Designing a minibinder against a Fusobacterium DUF4252 protein

The site on this target mixes nonpolar side chains with polar and charged ones across a face of beta strands bordered by loops and helix. A binder has to cover the greasy parts without stranding groups that would rather be in water. The target is a DUF4252 domain-containing protein from Fusobacterium, possibly a single domain of it.

Target sequence: MRLLKFLFIFLLFANVSYSNIEDNVNTNKIIKNKYKITEMTDNYLKAEKINVISKKSIVKNILINNFPYESFLDLKKEYQGIANNDIEIKVDENDSFLVKKYMDLDGGTYTRIYNVFYYKNSILFSITCVVVSLDKNENIDLSQNEELKLLNELKSFYK

Starting 64-residue minibinder: MKLLKEKKDKNGRKTHEEWEDDDGDKTVIIRIHDPFDEKIELEFKEIAEDDFKLVSFKITQKFK

Computed backbone of the complex, before any changes:
């Protein structure tokens, strides 16, 4: 029993060693979605995108990297432990996690941060989406449909 | 360039700066200190009276 458990752990580490960006990430899809890839190695990809619509700005940052499954579980547990009125868990599934953060600053800066995670094949796919306005009358909340589109976009980058 | 306004959080870290150039056009810098994403910086420039456009951003991630 204990020997089989050790073998399973060893296979997990070996599997992480074989999961690279080129084989598991559809970089053409990222570019087609208008992201600029700013950094890419065998184990790591960073990309970014900015949209300005009227007085609202939407900034998206993609980070994709090798990531242990237990670390993904620990990440979810940490958010679950601090969830409150300003940190709202919107999606909590086996392979997907979405957190909405309210970061309103004194003086009328209204900000929402959406952290979106998708875990597959020892790779963590993540988007940080910042929606910000200097105008308090702008609606900076994403709808549930827009939140789902963020998650579906992120899942589409798996090859 | 003239500093018009500055705000800090409870830990003394800058969260909001407002600057004015010699022509009276404003620049606003927003800094967000997120425990999971270490720093988000946003720069807005005035393109018309009370109309601002995001011209620069930087997101420093903790999980690299």

All structures and changes in binding described here are computed, and none has been checked by measurement. Each round makes one or more swaps in the best design so far and is compared with that design.

What does K7I do in the binder's first strand? It is predicted to strengthen binding. Lys7 only grazes the target's loop residues Asp106 and Gly107, whereas Ile7 packs against Asp106. A compact, branched side chain may settle there more readily than a flexible lysine. Although the binder's Lys64 leaves the target's Tyr44, the swap is carried forward.

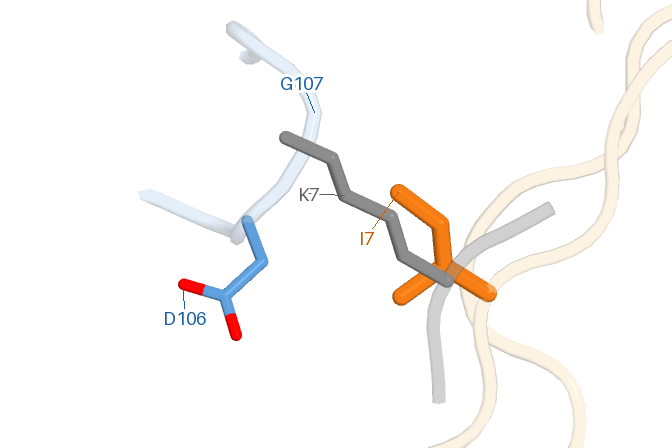
K7I beside target Asp106 and Gly107, with the old side chain gray, the new one orange and target residues blue. In every panel, a dashed line is a polar contact in that particular model; only those that persist from model to model count as bonds in the text.

How does H16Q/L54F fare? Computed binding goes down sharply, and the pair is dropped. In the binder's second strand, Gln16 skims the target's Asp106, Gly107 and Thr109 just as histidine does. In the fifth, Phe54 extends leucine's contact with target Ser57 to Ile50 and Val59, while the binder's Gln61 loses its hydrogen bond to target Thr128. The ring may shift that strand, but neither swap can be blamed individually.

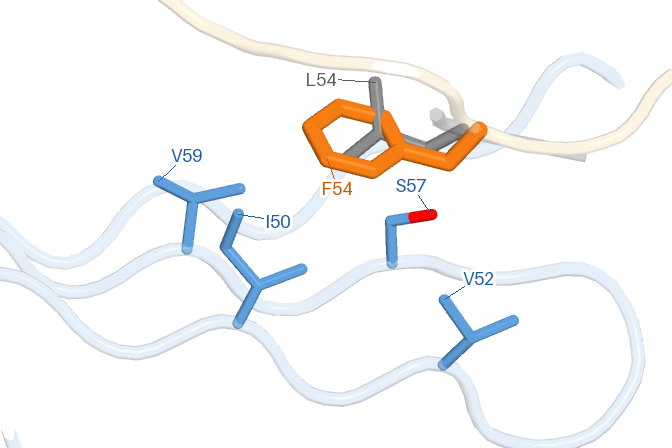
L54F with target Ile50, Val52, Ser57 and Val59.

What happens with F36D, in a binder loop? It is predicted to weaken binding. Phe36 rests on Glu78, Tyr79 and Ile82 of a target helix. Aspartate gives up that packing and places a negative charge near Glu78, so lost nonpolar contact and repulsion probably both contribute. Phe36 stays.

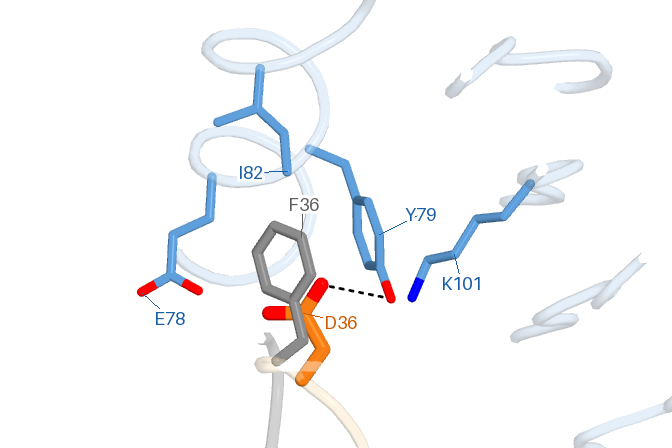
F36D with target Glu78, Tyr79, Ile82 and Lys101.

How does the calculation treat F44A/F57E? It strongly disfavors the pair, which is discarded. The binder's Phe44, in the fourth strand, covers target Val132 and Leu134, and its Phe57, in the fifth, covers Glu48, Ile50 and Val59. The variant has no reliably modelled position on the target, so its contacts are unknown. Removing both rings and bringing an acid toward Glu48 are plausible causes.

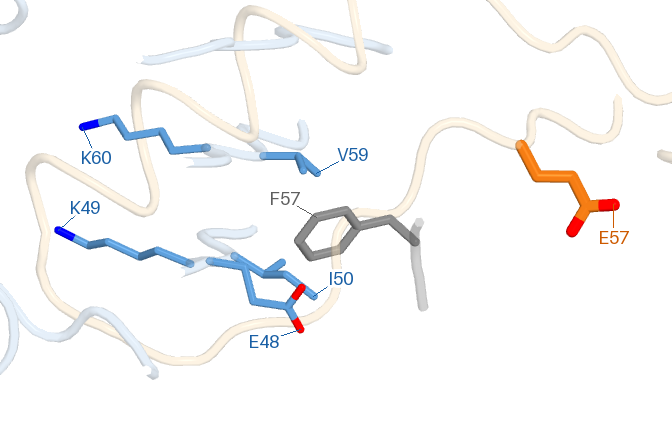
F57E, overlaid on the earlier design's pose, with target Glu48, Ile50 and Val59.

What comes of D51Q/F57W? The variant is a poorer predicted binder and is set aside. In the binder's fifth strand, Asp51 brushes target Lys55, while Gln51 finds no lasting partner. Trp57 packs on the same Glu48, Ile50 and Val59 as phenylalanine. Weaker charge attraction or an awkward fit of the larger ring could be responsible.

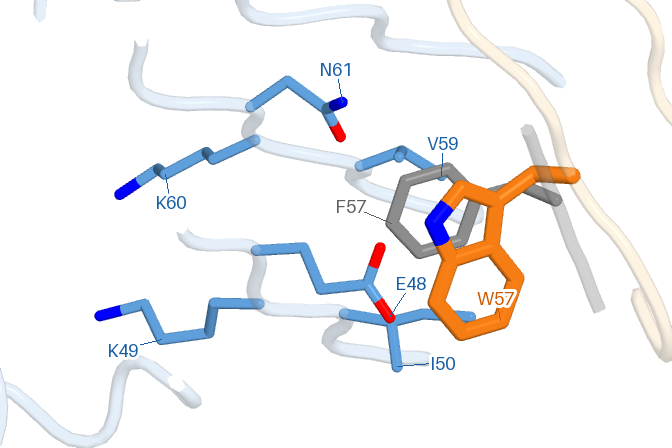
F57W with target Glu48, Ile50 and Val59.

What is the effect of I32F, in the binder's third strand? Computed binding goes down. Ile32 packs on the target's Met103 and Thr111, and Phe32 reaches Leu105 and Ile113 as well. The contacts alone do not explain the decline, though the ring may fit less comfortably than isoleucine. Touching more of the target is no guarantee of a better design, and Ile32 stays.

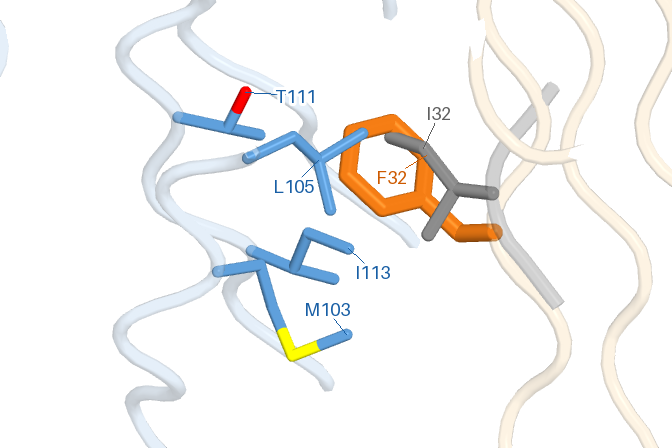
I32F with target Met103, Leu105, Thr111 and Ile113.

How does I32L/E38G/I59P compare? It is less likely to bind, by the model, and is dropped. Leu32 keeps target Thr111 but trades Met103 for Leu105. In the fourth strand, Gly38 loses glutamate's hydrogen bond to target Asn115, although the binder's Asp37 picks up that partner and pairs with Lys101. Pro59, in the fifth strand, still packs on target Asn61, but the binder's Gln61 lets go of Leu63 and Thr128. Glycine and proline both tend to destabilize strands, which may matter here.

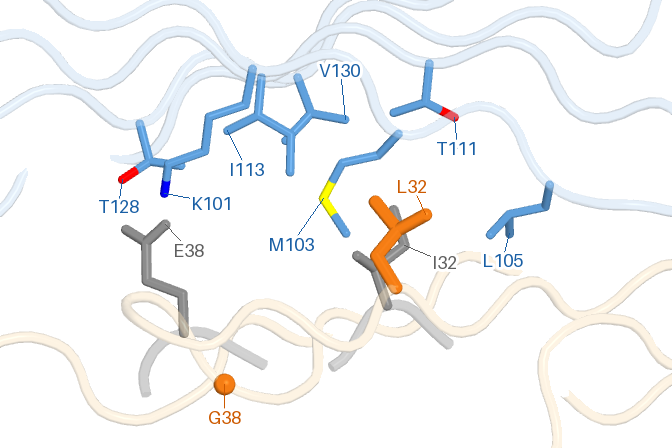
I32L and E38G with target Lys101, Met103, Leu105 and Thr111.

What about I7Y/E38Q/I59N? The calculation disfavors it, so it is not kept. Tyr7 adds target Gly107 to the Asp106 contact. However, Gln38 loses the hydrogen bond to target Asn115, and Asn59 only grazes Asn61, where isoleucine packs. The binder's Phe57 also slips off target Glu48 and Ile50 toward Asn61, suggesting a less well seated fifth strand.

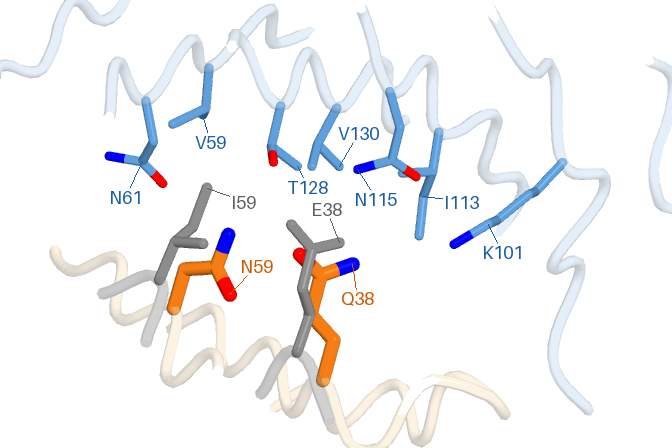
I59N and E38Q with target Val59, Asn61, Lys101, Asn115 and Thr128.

Where does I32V/E38N/F52S lead? It is predicted to weaken binding and is abandoned. Val32 retains target Met103 but loses Thr111, and Asn38 gives up the hydrogen bond to Asn115. Ser52, in the fifth strand, hardly reaches the target's Leu134, on which phenylalanine packs. Each new side chain is shorter, so lost reach is a likely explanation, although their shares cannot be separated.

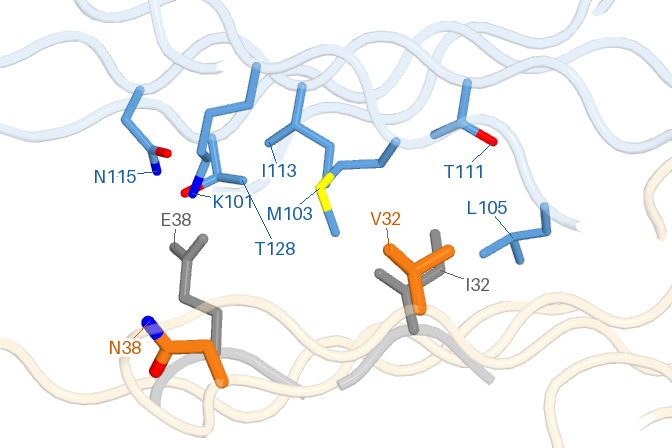
I32V and E38N with target Lys101, Met103, Thr111 and Asn115.

What does Q61I do near the end of the fifth strand? Computed binding stays about the same. Like glutamine, Ile61 packs on the target's Leu63, but it cannot hydrogen bond to Thr128. That bond therefore seems dispensable, or its loss is offset elsewhere. With no gain, Gln61 remains.

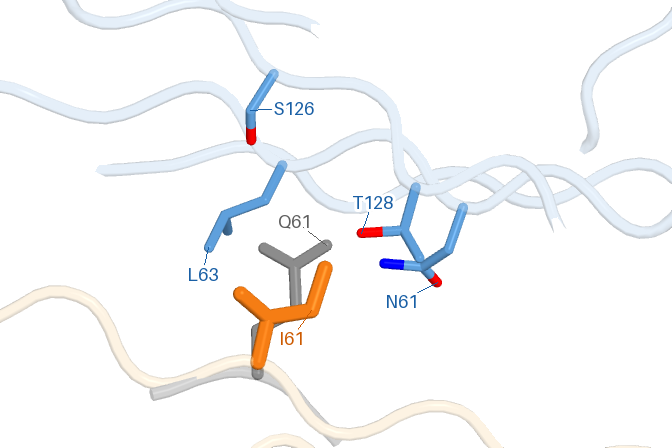
Q61I with target Asn61, Leu63, Ser126 and Thr128.

How does R31E/I59L/K64N turn out? The calculation has no real preference, and the best design so far stands. In the third strand, Glu31 skims target Leu105 as arginine does. The terminal Asn64 loses lysine's faint contact with target Asn65 and Asn66. Leu59 keeps the packing on target Asn61 and adds Thr128. Conservative or peripheral changes like these appear to be tolerated.

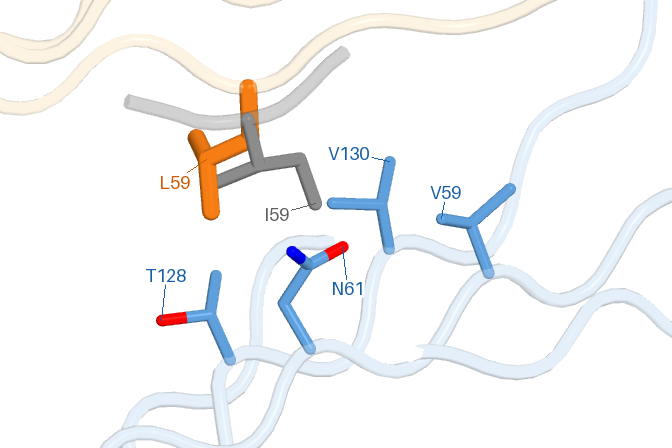
I59L with target Val59, Asn61, Thr128 and Val130.

What follows from I30E/F57W? Computed binding goes down, and the pair is dropped. In the third strand, Glu30 keeps isoleucine's packing on target Thr109, hydrogen bonds to it and reaches Leu105. Trp57 holds target Ile50 and Val59 but loses Glu48. Partly burying an acid may cost more than its hydrogen bond repays, though tryptophan, present in an earlier setback too, is equally suspect.

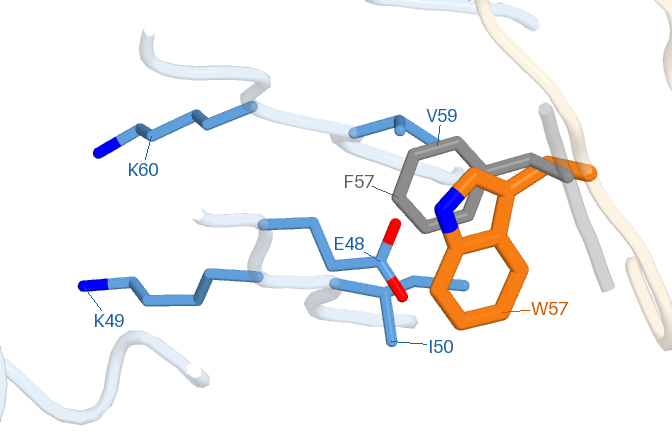
F57W with target Glu48, Lys49, Ile50 and Val59.

How does H16L fare? It gives a poorer predicted binder, so histidine stays. Both side chains lie only loosely against the target's Asp106, Gly107 and Thr109, and the contacts do not account for the difference. Possibly a purely nonpolar group is ill suited to this polar loop.

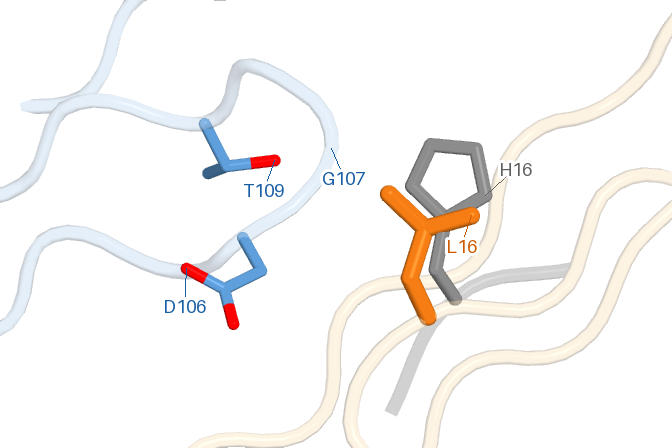
H16L with target Asp106, Gly107 and Thr109.

What happens with H33F/F36V/K53R? The set is favored by the calculation and becomes the best design so far. In the third strand, Phe33 brushes target Met103, where histidine has no steady contact. Val36 keeps the packing on target Glu78, Tyr79 and Ile82, and Arg53, in the fifth strand, grazes Val52 as lysine does. The binder's Asp37 gains a hydrogen bond to target Tyr79 and a salt bridge to Lys101. The smaller valine may let the loop settle closer, but no swap earns sole credit.

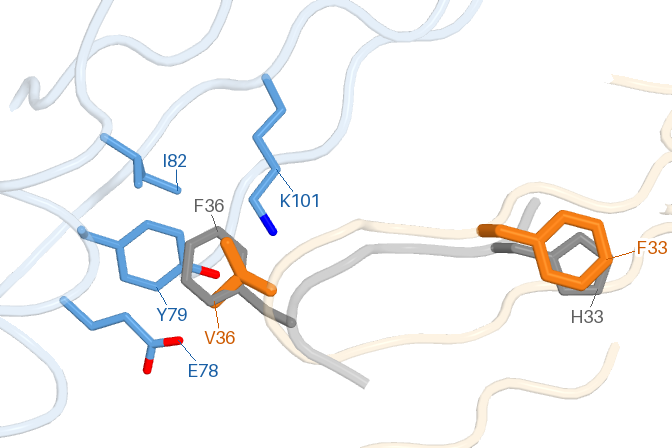
F36V and H33F with target Glu78, Tyr79, Ile82 and Lys101.

What is the result of I30V/F57L? The variant is less likely to bind, by the model, and is not kept. Val30 still packs on the target's Thr109, but Leu57 retains only Val59, losing Glu48 and Ile50. This suggests that leucine cannot span the patch that phenylalanine covers, though valine may contribute too.

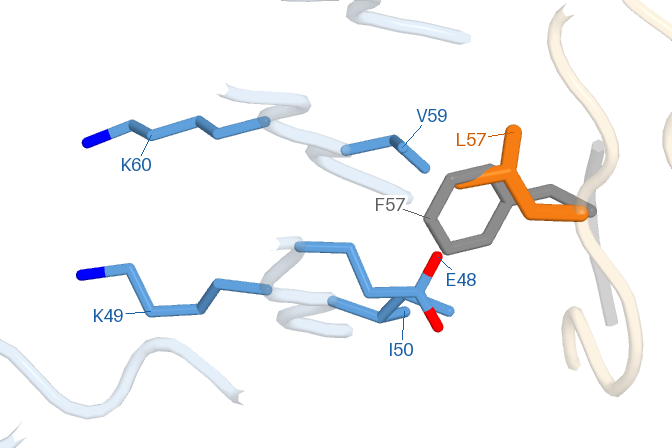
F57L with target Glu48, Ile50 and Val59.

How does H16R/D34A compare? Computed binding goes up sharply, and both swaps are carried forward. Arg16 keeps the packing that histidine now has on target Gly107 and adds hydrogen bonds to that residue's backbone and to Thr109. Arginine's length and hydrogen bond donors seem well matched to this loop. In the third strand, Ala34 gives up aspartate's salt bridge with target Lys101 and packs on Met103. The adjoining binder loop rearranges: Asp37 releases its partners, Pro35 takes over target Ile82 from Val36, and Pro35 and Val36 form backbone hydrogen bonds to target Lys101 and Tyr79, respectively. Either swap, or both, could drive the gain.

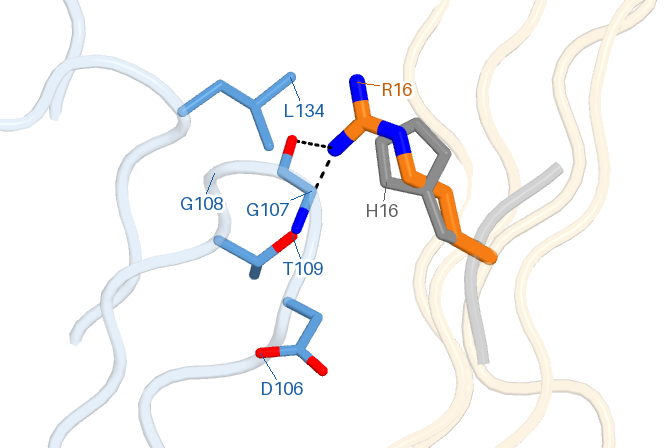
H16R with target Asp106, Gly107, Gly108 and Thr109.

What does I7Y/A34D/F52Y do? It is predicted to weaken binding and is dropped. Tyr7 again adds target Gly107, and Tyr52 packs on Leu134 as phenylalanine does. Asp34 trades target Met103 for the old salt bridge with Lys101, but the backbone hydrogen bonds of the binder's Pro35 and Val36 vanish, along with Glu38's salt bridge to Lys101. Aspartate may compete for that lysine and unsettle the loop, although the tyrosines could share the blame.

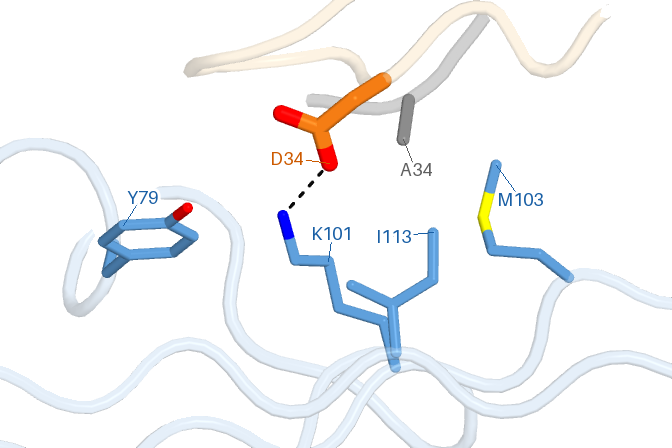
A34D with target Tyr79, Lys101, Met103 and Ile113.

The best design overall carries K7I/H16R/H33F/D34A/F36V/K53R. It is a far better predicted binder than the start, with a confidently modelled interface.

Final sequence: MKLLKEIKDKNGRKTREEWEDDDGDKTVIIRIFAPVDEKIELEFKEIAEDDFRLVSFKITQKFK

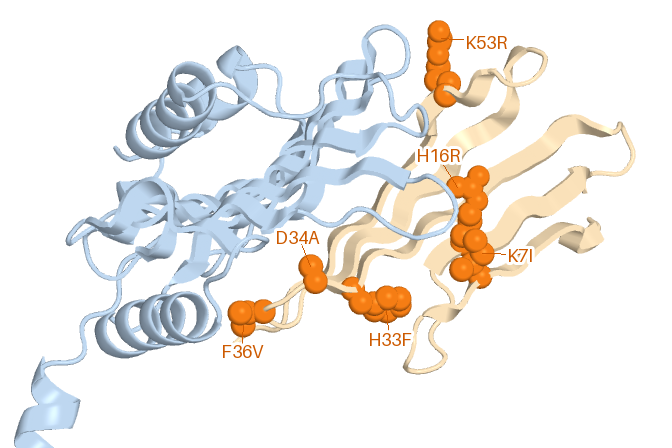
The final complex, with the target pale blue, the binder pale orange and side chains that differ from the start as orange spheres.

The predictions favor nonpolar side chains of matching size across the target's strands. The binder's Ile30 sits on target Thr109, Ile32 on Met103 and Thr111, and Phe57 on Glu48, Ile50 and Val59. Binder residues Ile40, Leu42, Phe44 and Phe52 cover the stretch formed by target Ile113, Val130, Val132 and Leu134, while Leu54 meets Ile50 and Ser57. Several of these were changed only in combination, and Ile40 and Leu42 never, so their roles rest largely on modelled contacts.

At the edges, the predictions favor Ile7 against target Asp106 and a long hydrogen bond donor, Arg16, reaching Gly107 and Thr109. They also favor a small residue at binder position 34 and a nonpolar one at 36, with the loop backbone bonding to target Lys101 and Tyr79, and Glu38 engaging Lys101 and Asn115. Binder positions 31, 61 and 64 appear more forgiving, and 59 accepts isoleucine or leucine.

The calculations argue against an acid at binder position 36, leucine at 16 and phenylalanine at 32. Less directly, they discourage aspartate at 34, replacing Glu38 or Phe57, shrinking Phe44 or Phe52, enlarging Leu54, and putting glycine or proline into the contacting strands.